# Minibinder designs against a Chitinophagaceae PepSY-like protein

The target is a putative beta-lactamase-inhibitor-like PepSY-like domain-containing protein from Chitinophagaceae.

Target sequence: MKYVFSFVLSFIVVSFSAKAQQLFSVPDIVKQTFDKQYPDAQDLKWTNGLDNHAVRFTLGERKLKANYAPKGDWISTEEQVKMETLPEVVQEGFKNSKYKDWAVKDVVAVTKPRENANEYFIIVQKSAINKKKLVFDVKGRLYEELISL

Starting binder: MDISFYRREIRRLRRVRSSREIQRVLNAIVNRRIENRERREERPGEGEREELINLGILLLIVVTERYRNGEISQQEYLEFLGLIILFFILINL

A model of the two together, with the target as the first chain:
Amino acid sequence: MKYVFSFVLSFIVVSFSAKAQQLFSVPDIVKQTFDKQYPDAQDLKWTNGLDNHAVRFTLGERKLKANYAPKGDWISTEEQVKMETLPEVVQEGFKNSKYKDWAVKDVVAVTKPRENANEYFIIVQKSAINKKKLVFDVKGRLYEELISL
Amino acid sequence: MDISFYRREIRRLRRVRSSREIQRVLNAIVNRRIENRERREERPGEGEREELINLGILLLIVVTERYRNGEISQQEYLEFLGLIILFFILINL
């Protein structure tokens, strides 16, 4: 068993080394789009990949993460929020789900270019090994249940 | 019997190359291990554990190759690696 963990860690390190330099540049068009969208943003922290660029930032007390395509198109913005701020239909969707009694660990509102594609994440946990990201649509329907790490 | 479930799910990745199918397969096999653990089912035997480890290694190879080919994003790749690591941990528990 211990050799499996060592192999997995070594495999991950080798794979990431080949990509490390690409992670540090943000295209100017992405920065420009972000600056126009969020001119008052503070505490910027960029996470850059080959196929998307994300930036975590604050607007006062609000904690947000915006995602952009390499060509600068805005994909989505995630905001940490409280359950009480979610649309009533989403709150009812959660209360009617099999997860209603799981511990709520985080709540995220996801804004997209088309408002009807907006999403709401509710992170719930039953045990140390069983944590889920629940994905709700604007009508309060739970349509995706993903393992959360 | 548990092994046939895992083989069947992982075999689906040979036919469908989308990142959504990878996510579905990884969620399925990891959830199965979580549920087995929560129901306090017996640990897999030595032969079963070795086969599960081999399947996990196969998943690691497939996911990494899909990433190197540009078929999945870096963010997706990191998420899938996390699920594979959790799978290995749950085999050991």

All structures here are computer models, and every effect on binding is predicted from them rather than measured.

Mutant 1. Swapping binder residues R20→V and E79→L is predicted to hurt binding. In the parent (the best design so far), R20 on helix 2 forms a salt bridge with target E144, while E79 on helix 4 only grazes target L149. Valine cannot make that bridge, but the mutant has no reliable placement on the target, so the cause is uncertain.

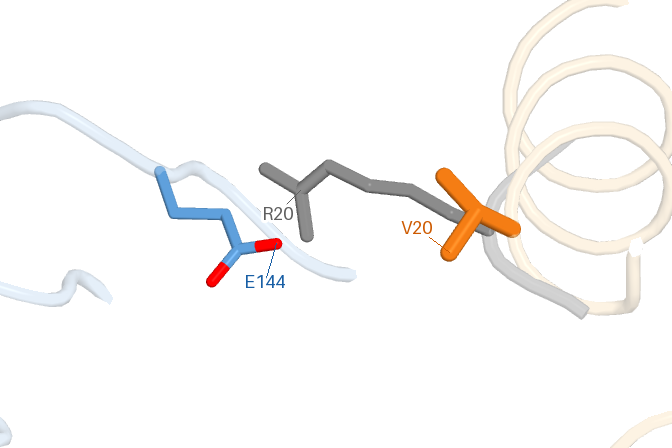
R20→V beside target E144, with the old side chain gray, the new one orange and target residues blue. Dashes in these pictures mark polar contacts in a single prediction; the text counts only contacts that most of the models share.

Mutant 2. Against the parent, the I34→V, L90→F variant loses heavily on predicted affinity. Binder I34 rests against target N130, and L90 brushes target I129. The swaps shorten one side chain and enlarge the other around the same patch. No dependable complex emerges to show which matters.

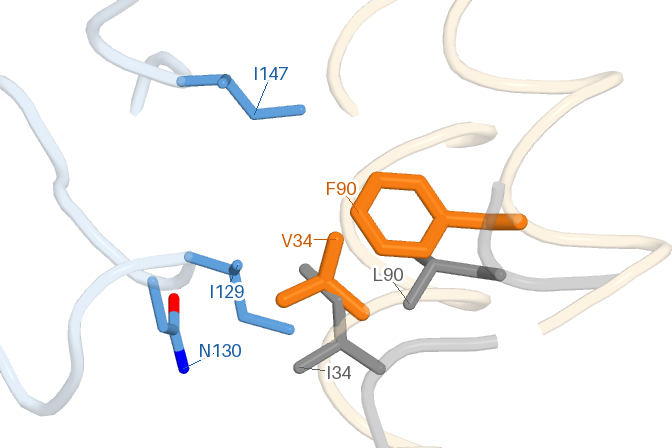
I34→V and L90→F with target I129, N130 and I147.

Mutant 3. Basically, N27→Q with Q74→Y leaves predicted binding about where it was. Like asparagine, Q27 lies against target L146 and I147 and hydrogen-bonds to the I147 backbone. Y74 trades faint contact with target residues 48–51 for packing against target F16. Binder I34 gains target I147, while R20 loses its salt bridge and Q23 leaves target L146, so gains and losses may cancel. Neither swap is kept.

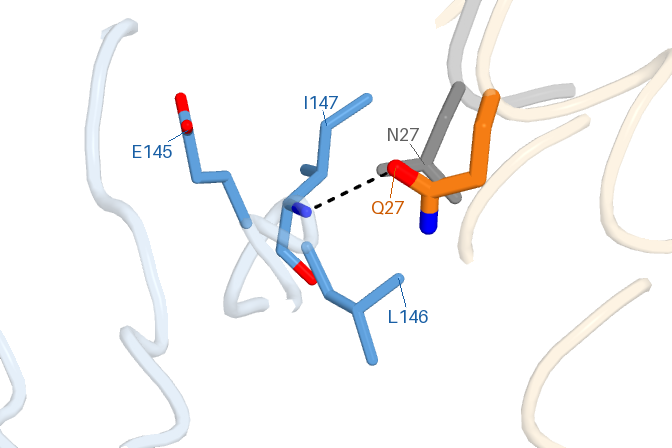
N27→Q with target E145, L146 and I147.

Mutant 4. For N27→T with N92→F, the model expects binding to fall. T27 keeps the asparagine's contacts, and F92 still touches target M1. Elsewhere, binder N31 loses its hydrogen bond to target K132, and R24 meets target E144. Binder R20 gains a salt bridge to target E119 but sits near the like-charged target K112. The lost bond and that repulsion may explain the drop.

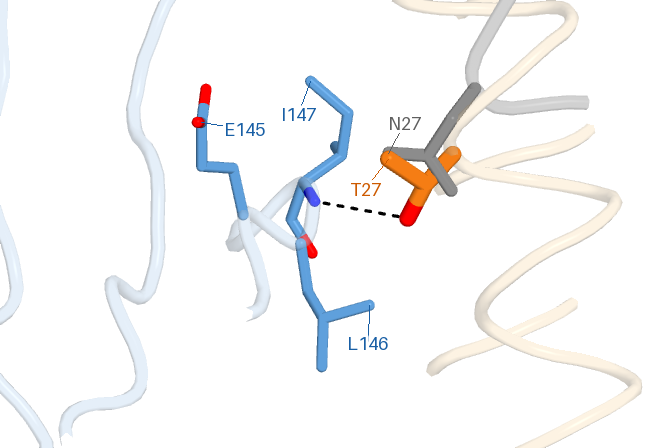
N27→T with target E145, L146 and I147.

Mutant 5. The R49→K, L83→Q change weakens predicted binding. R49 on helix 3 hardly reaches target M1, and lysine makes no lasting contact. L83 on helix 4 covers target I147 and L149, whereas Q83 keeps only I147. Binder N27 also loses target L146 and its bond to the I147 backbone, and R20 loses its salt bridge. A polar amide probably suits this hydrophobic patch less well than leucine.

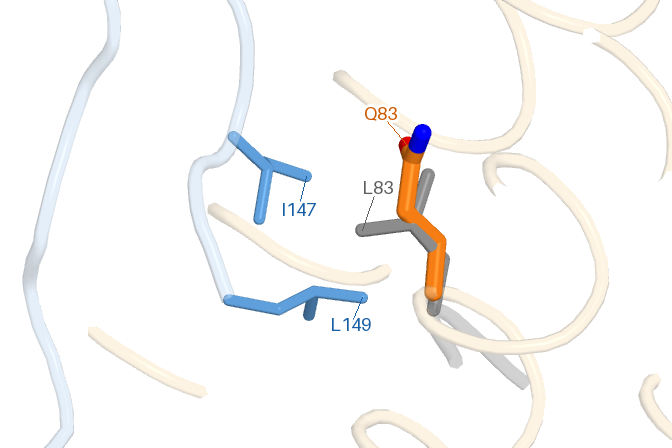
L83→Q with target I147 and L149.

Mutant 6. The E38→M, Y67→L variant loses to the parent by a wide margin on modelled affinity. Binder E38, on helix 2, forms a salt bridge with target K126 and a hydrogen bond with target N130, while Y67, on helix 3, leans on target K19. Methionine has no carboxylate, a plausible cause, but the mutant cannot be placed reliably and the Y67 swap may contribute.

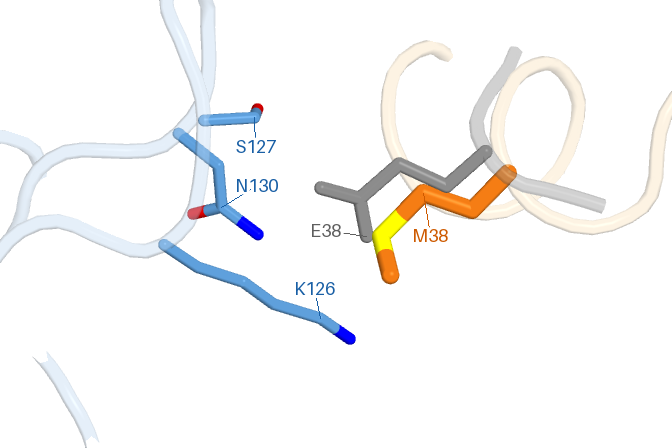
E38→M laid onto the parent's pose, with target K126, S127 and N130.

Mutant 7. L60→F with F88→L pushes predicted binding essentially nowhere, and the parent stays. Binder L60 touches V8 and F11 in the target's N-terminal helix, and binder F88 touches V8. Neither replacement holds a contact. The binder shifts, also losing the R20 salt bridge and the contacts of T64 with target F11 and Y67 with target K19. These contacts seem to be dispensable.

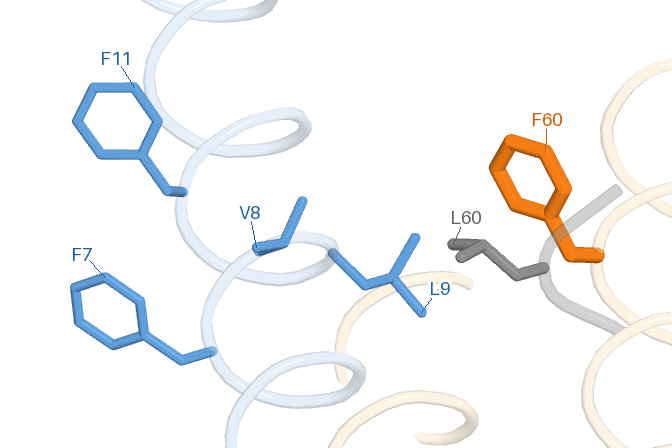
L60→F with target F7, V8, L9 and F11.

Mutant 8. For E38→D with Y67→R, the model expects binding to fall sharply. Aspartate keeps the charge but is a carbon shorter, and may not reach target K126 and N130 as glutamate does. Arginine puts a positive charge where tyrosine met target K19. Either could matter, and the modelled complex is too uncertain to tell.

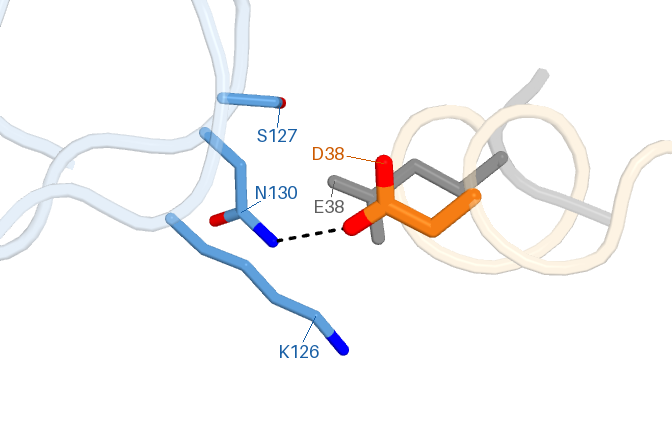
E38→D with target K126, S127 and N130.

Mutant 9. The R20→H, I34→T change is predicted to hurt binding badly. Histidine, shorter and mostly uncharged, is a poor substitute in the salt bridge to target E144, and threonine offers target N130 less packing surface than isoleucine. No trustworthy pose results. Mutants 3 and 7 lose that bridge at no net cost, which casts some suspicion on position 34.

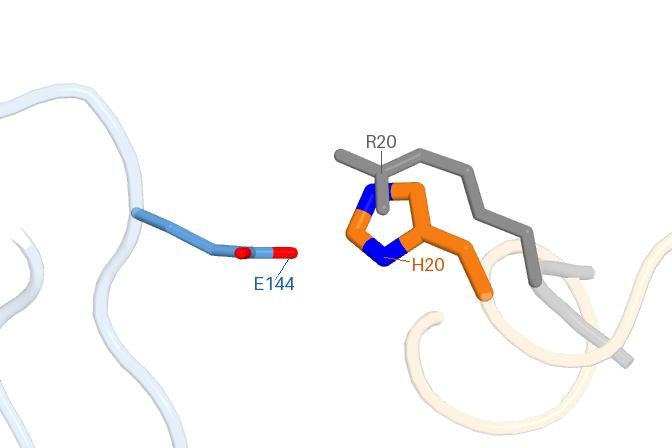
R20→H laid onto the parent's pose, with target E144.

Mutant 10. Against the parent, the R37→L, L81→Q variant wins on predicted affinity. L37 on helix 2 keeps the arginine's contact with target I129, now pairing two hydrophobic side chains. Q81 on helix 4 gives up the leucine's contact with target I12, while binder L86 gains target L149. Better nonpolar packing at I129 and L149 may be the reason, though the swaps are not tested separately. Both carry forward in the new parent.

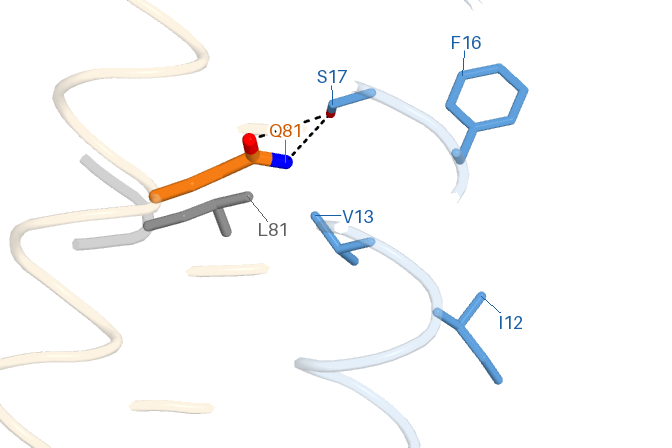
L81→Q with target I12, V13, F16 and S17.

Mutant 11. Basically, N27→Q with E79→Y pushes predicted binding far upward. Q27 keeps the contacts with target L146 and I147 and adds a hydrogen bond to the target's E145 backbone. Where E79 only skimmed target L149, Y79 lies against it and hydrogen-bonds to the target's I147 backbone. Binder Q23 loses target L146. Both longer side chains appear to suit this strand's exposed backbone. N27→Q brings no net gain in mutant 3, so tyrosine or the combination may be responsible. This mutant becomes the parent.

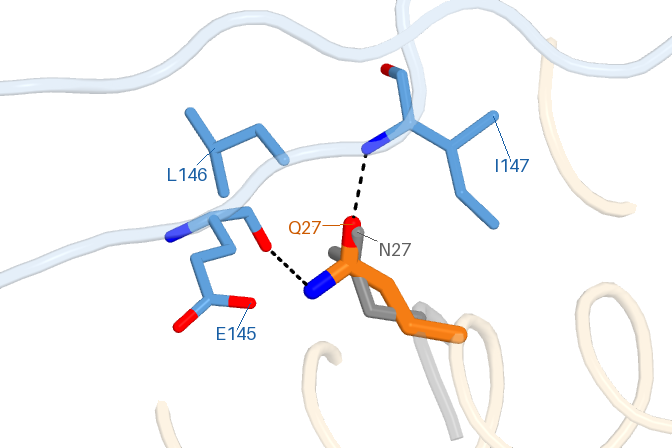
N27→Q with target E145, L146 and I147.

Mutant 12. For R49→I with L60→V, the model expects binding to hold roughly level. In this parent, these helix 3 residues only brush target M1 and F11, respectively. Neither replacement keeps a stable contact, and binder F88 picks up target F7. There is apparently little to lose here, and the parent stays.

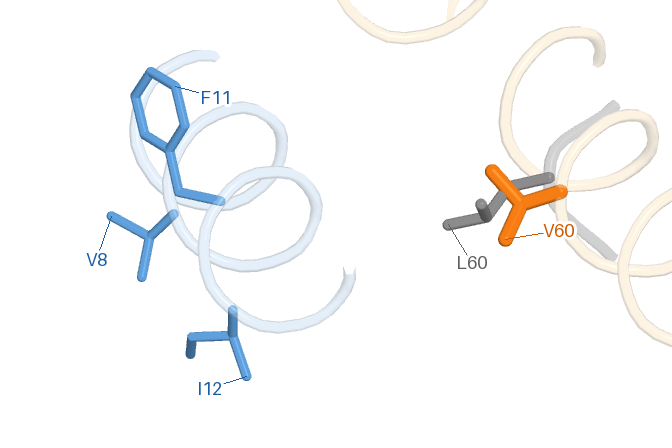
L60→V with target V8, F11 and I12.

Mutant 13. The I34→M, Y79→K change severely weakens predicted binding, and the complex can no longer be modelled with confidence. Binder I34 sits against target I129 and N130, where flexible methionine may fit less snugly. Lysine removes the ring that covers target L149 and the hydroxyl suited to bonding with the I147 backbone. Either swap could account for the loss.

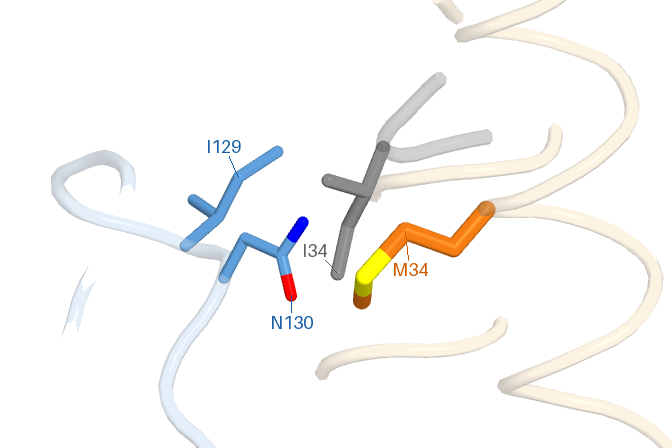
I34→M with target I129 and N130.

Mutant 14. Against the parent, the G82→L, L90→Y variant loses on computed affinity. On helix 4, L82 presses against target L149, which glycine scarcely reaches, and Y90 keeps the leucine's contact with target I129. However, binder Y79 loses L149, and E38 loses its packing against target K126. The added bulk may displace more useful contacts.

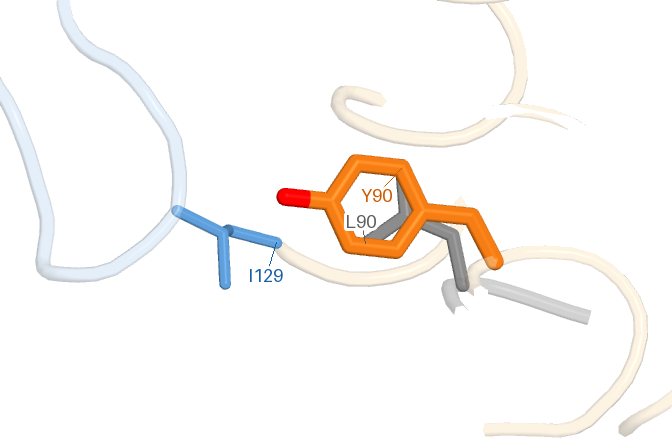
L90→Y with target I129.

Mutant 15. Q74→Y with Q75→T moves predicted binding almost nowhere. Binder Q74 hydrogen-bonds to the backbone of target loop residue L50. Y74 instead lies against target K19, G49 and L50, and bonds through its own backbone to target D51. Position 75 stays marginal, with glutamine grazing target N52 and threonine grazing D51 and N52. The exchange looks even, and neither swap is kept.

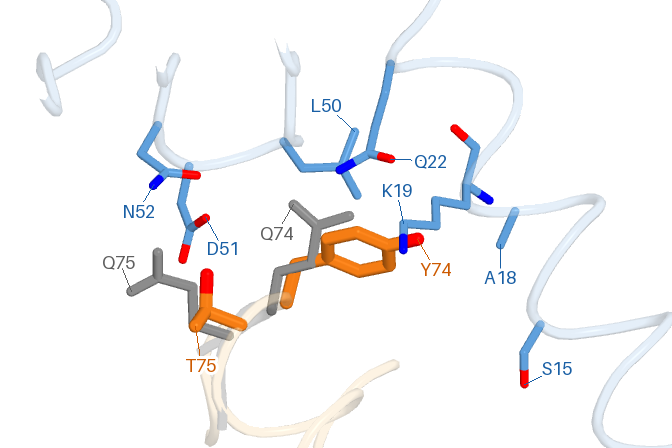
Q74→Y and Q75→T with target S15, A18, K19, Q22, L50, D51 and N52.

The best design is mutant 11, carrying N27→Q, R37→L, E79→Y and L81→Q. It is predicted to bind far better than the starting binder, and its interface is modelled with confidence.

Final binder: MDISFYRREIRRLRRVRSSREIQRVLQAIVNRRIENLERREERPGEGEREELINLGILLLIVVTERYRNGEISQQEYLYFQGLIILFFILINL

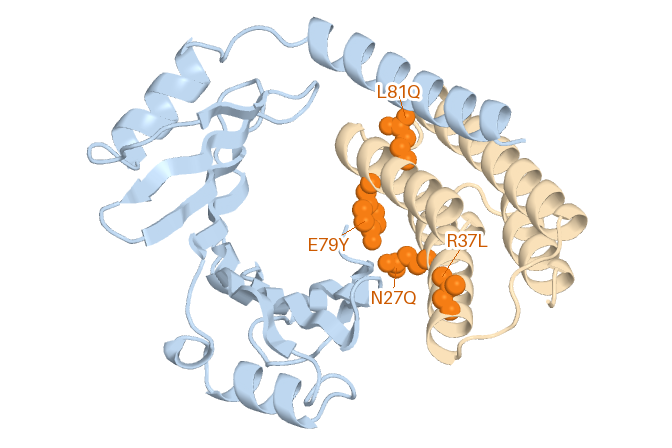
The whole final complex, with the target pale blue, the binder pale orange and side chains that differ from the start as orange spheres.

The predictions favor a binder that grips the target's C-terminal stretch, E144–L149, with both hydrogen bonds and nonpolar packing. Binder Q27 and Y79 supply long side chains that bond to its backbone, while V30, L83 and L86 help cover target I147 and L149. The amides of binder Q23 and N31 bond to target E144 and K132.

At target K126–N130, the favored arrangement is glutamate at binder position 38, pairing with K126 and bonding to S127 and N130, with aliphatic I34, L37 and L90 around I129. Hydrophobic binder residues I85 and F88 meet the target's N-terminal helix, although positions 49, 60, 74, 75 and 88 tolerate the swaps tried.

The predictions argue against replacing I34 or E38, even conservatively, and against glutamine at 83, lysine at 79, or extra bulk at 82 and 90. Replacing R20 or Y67 also accompanies losses, though neither is among the final design's main contacts. Every swap comes paired with another, so each single-position preference remains an inference.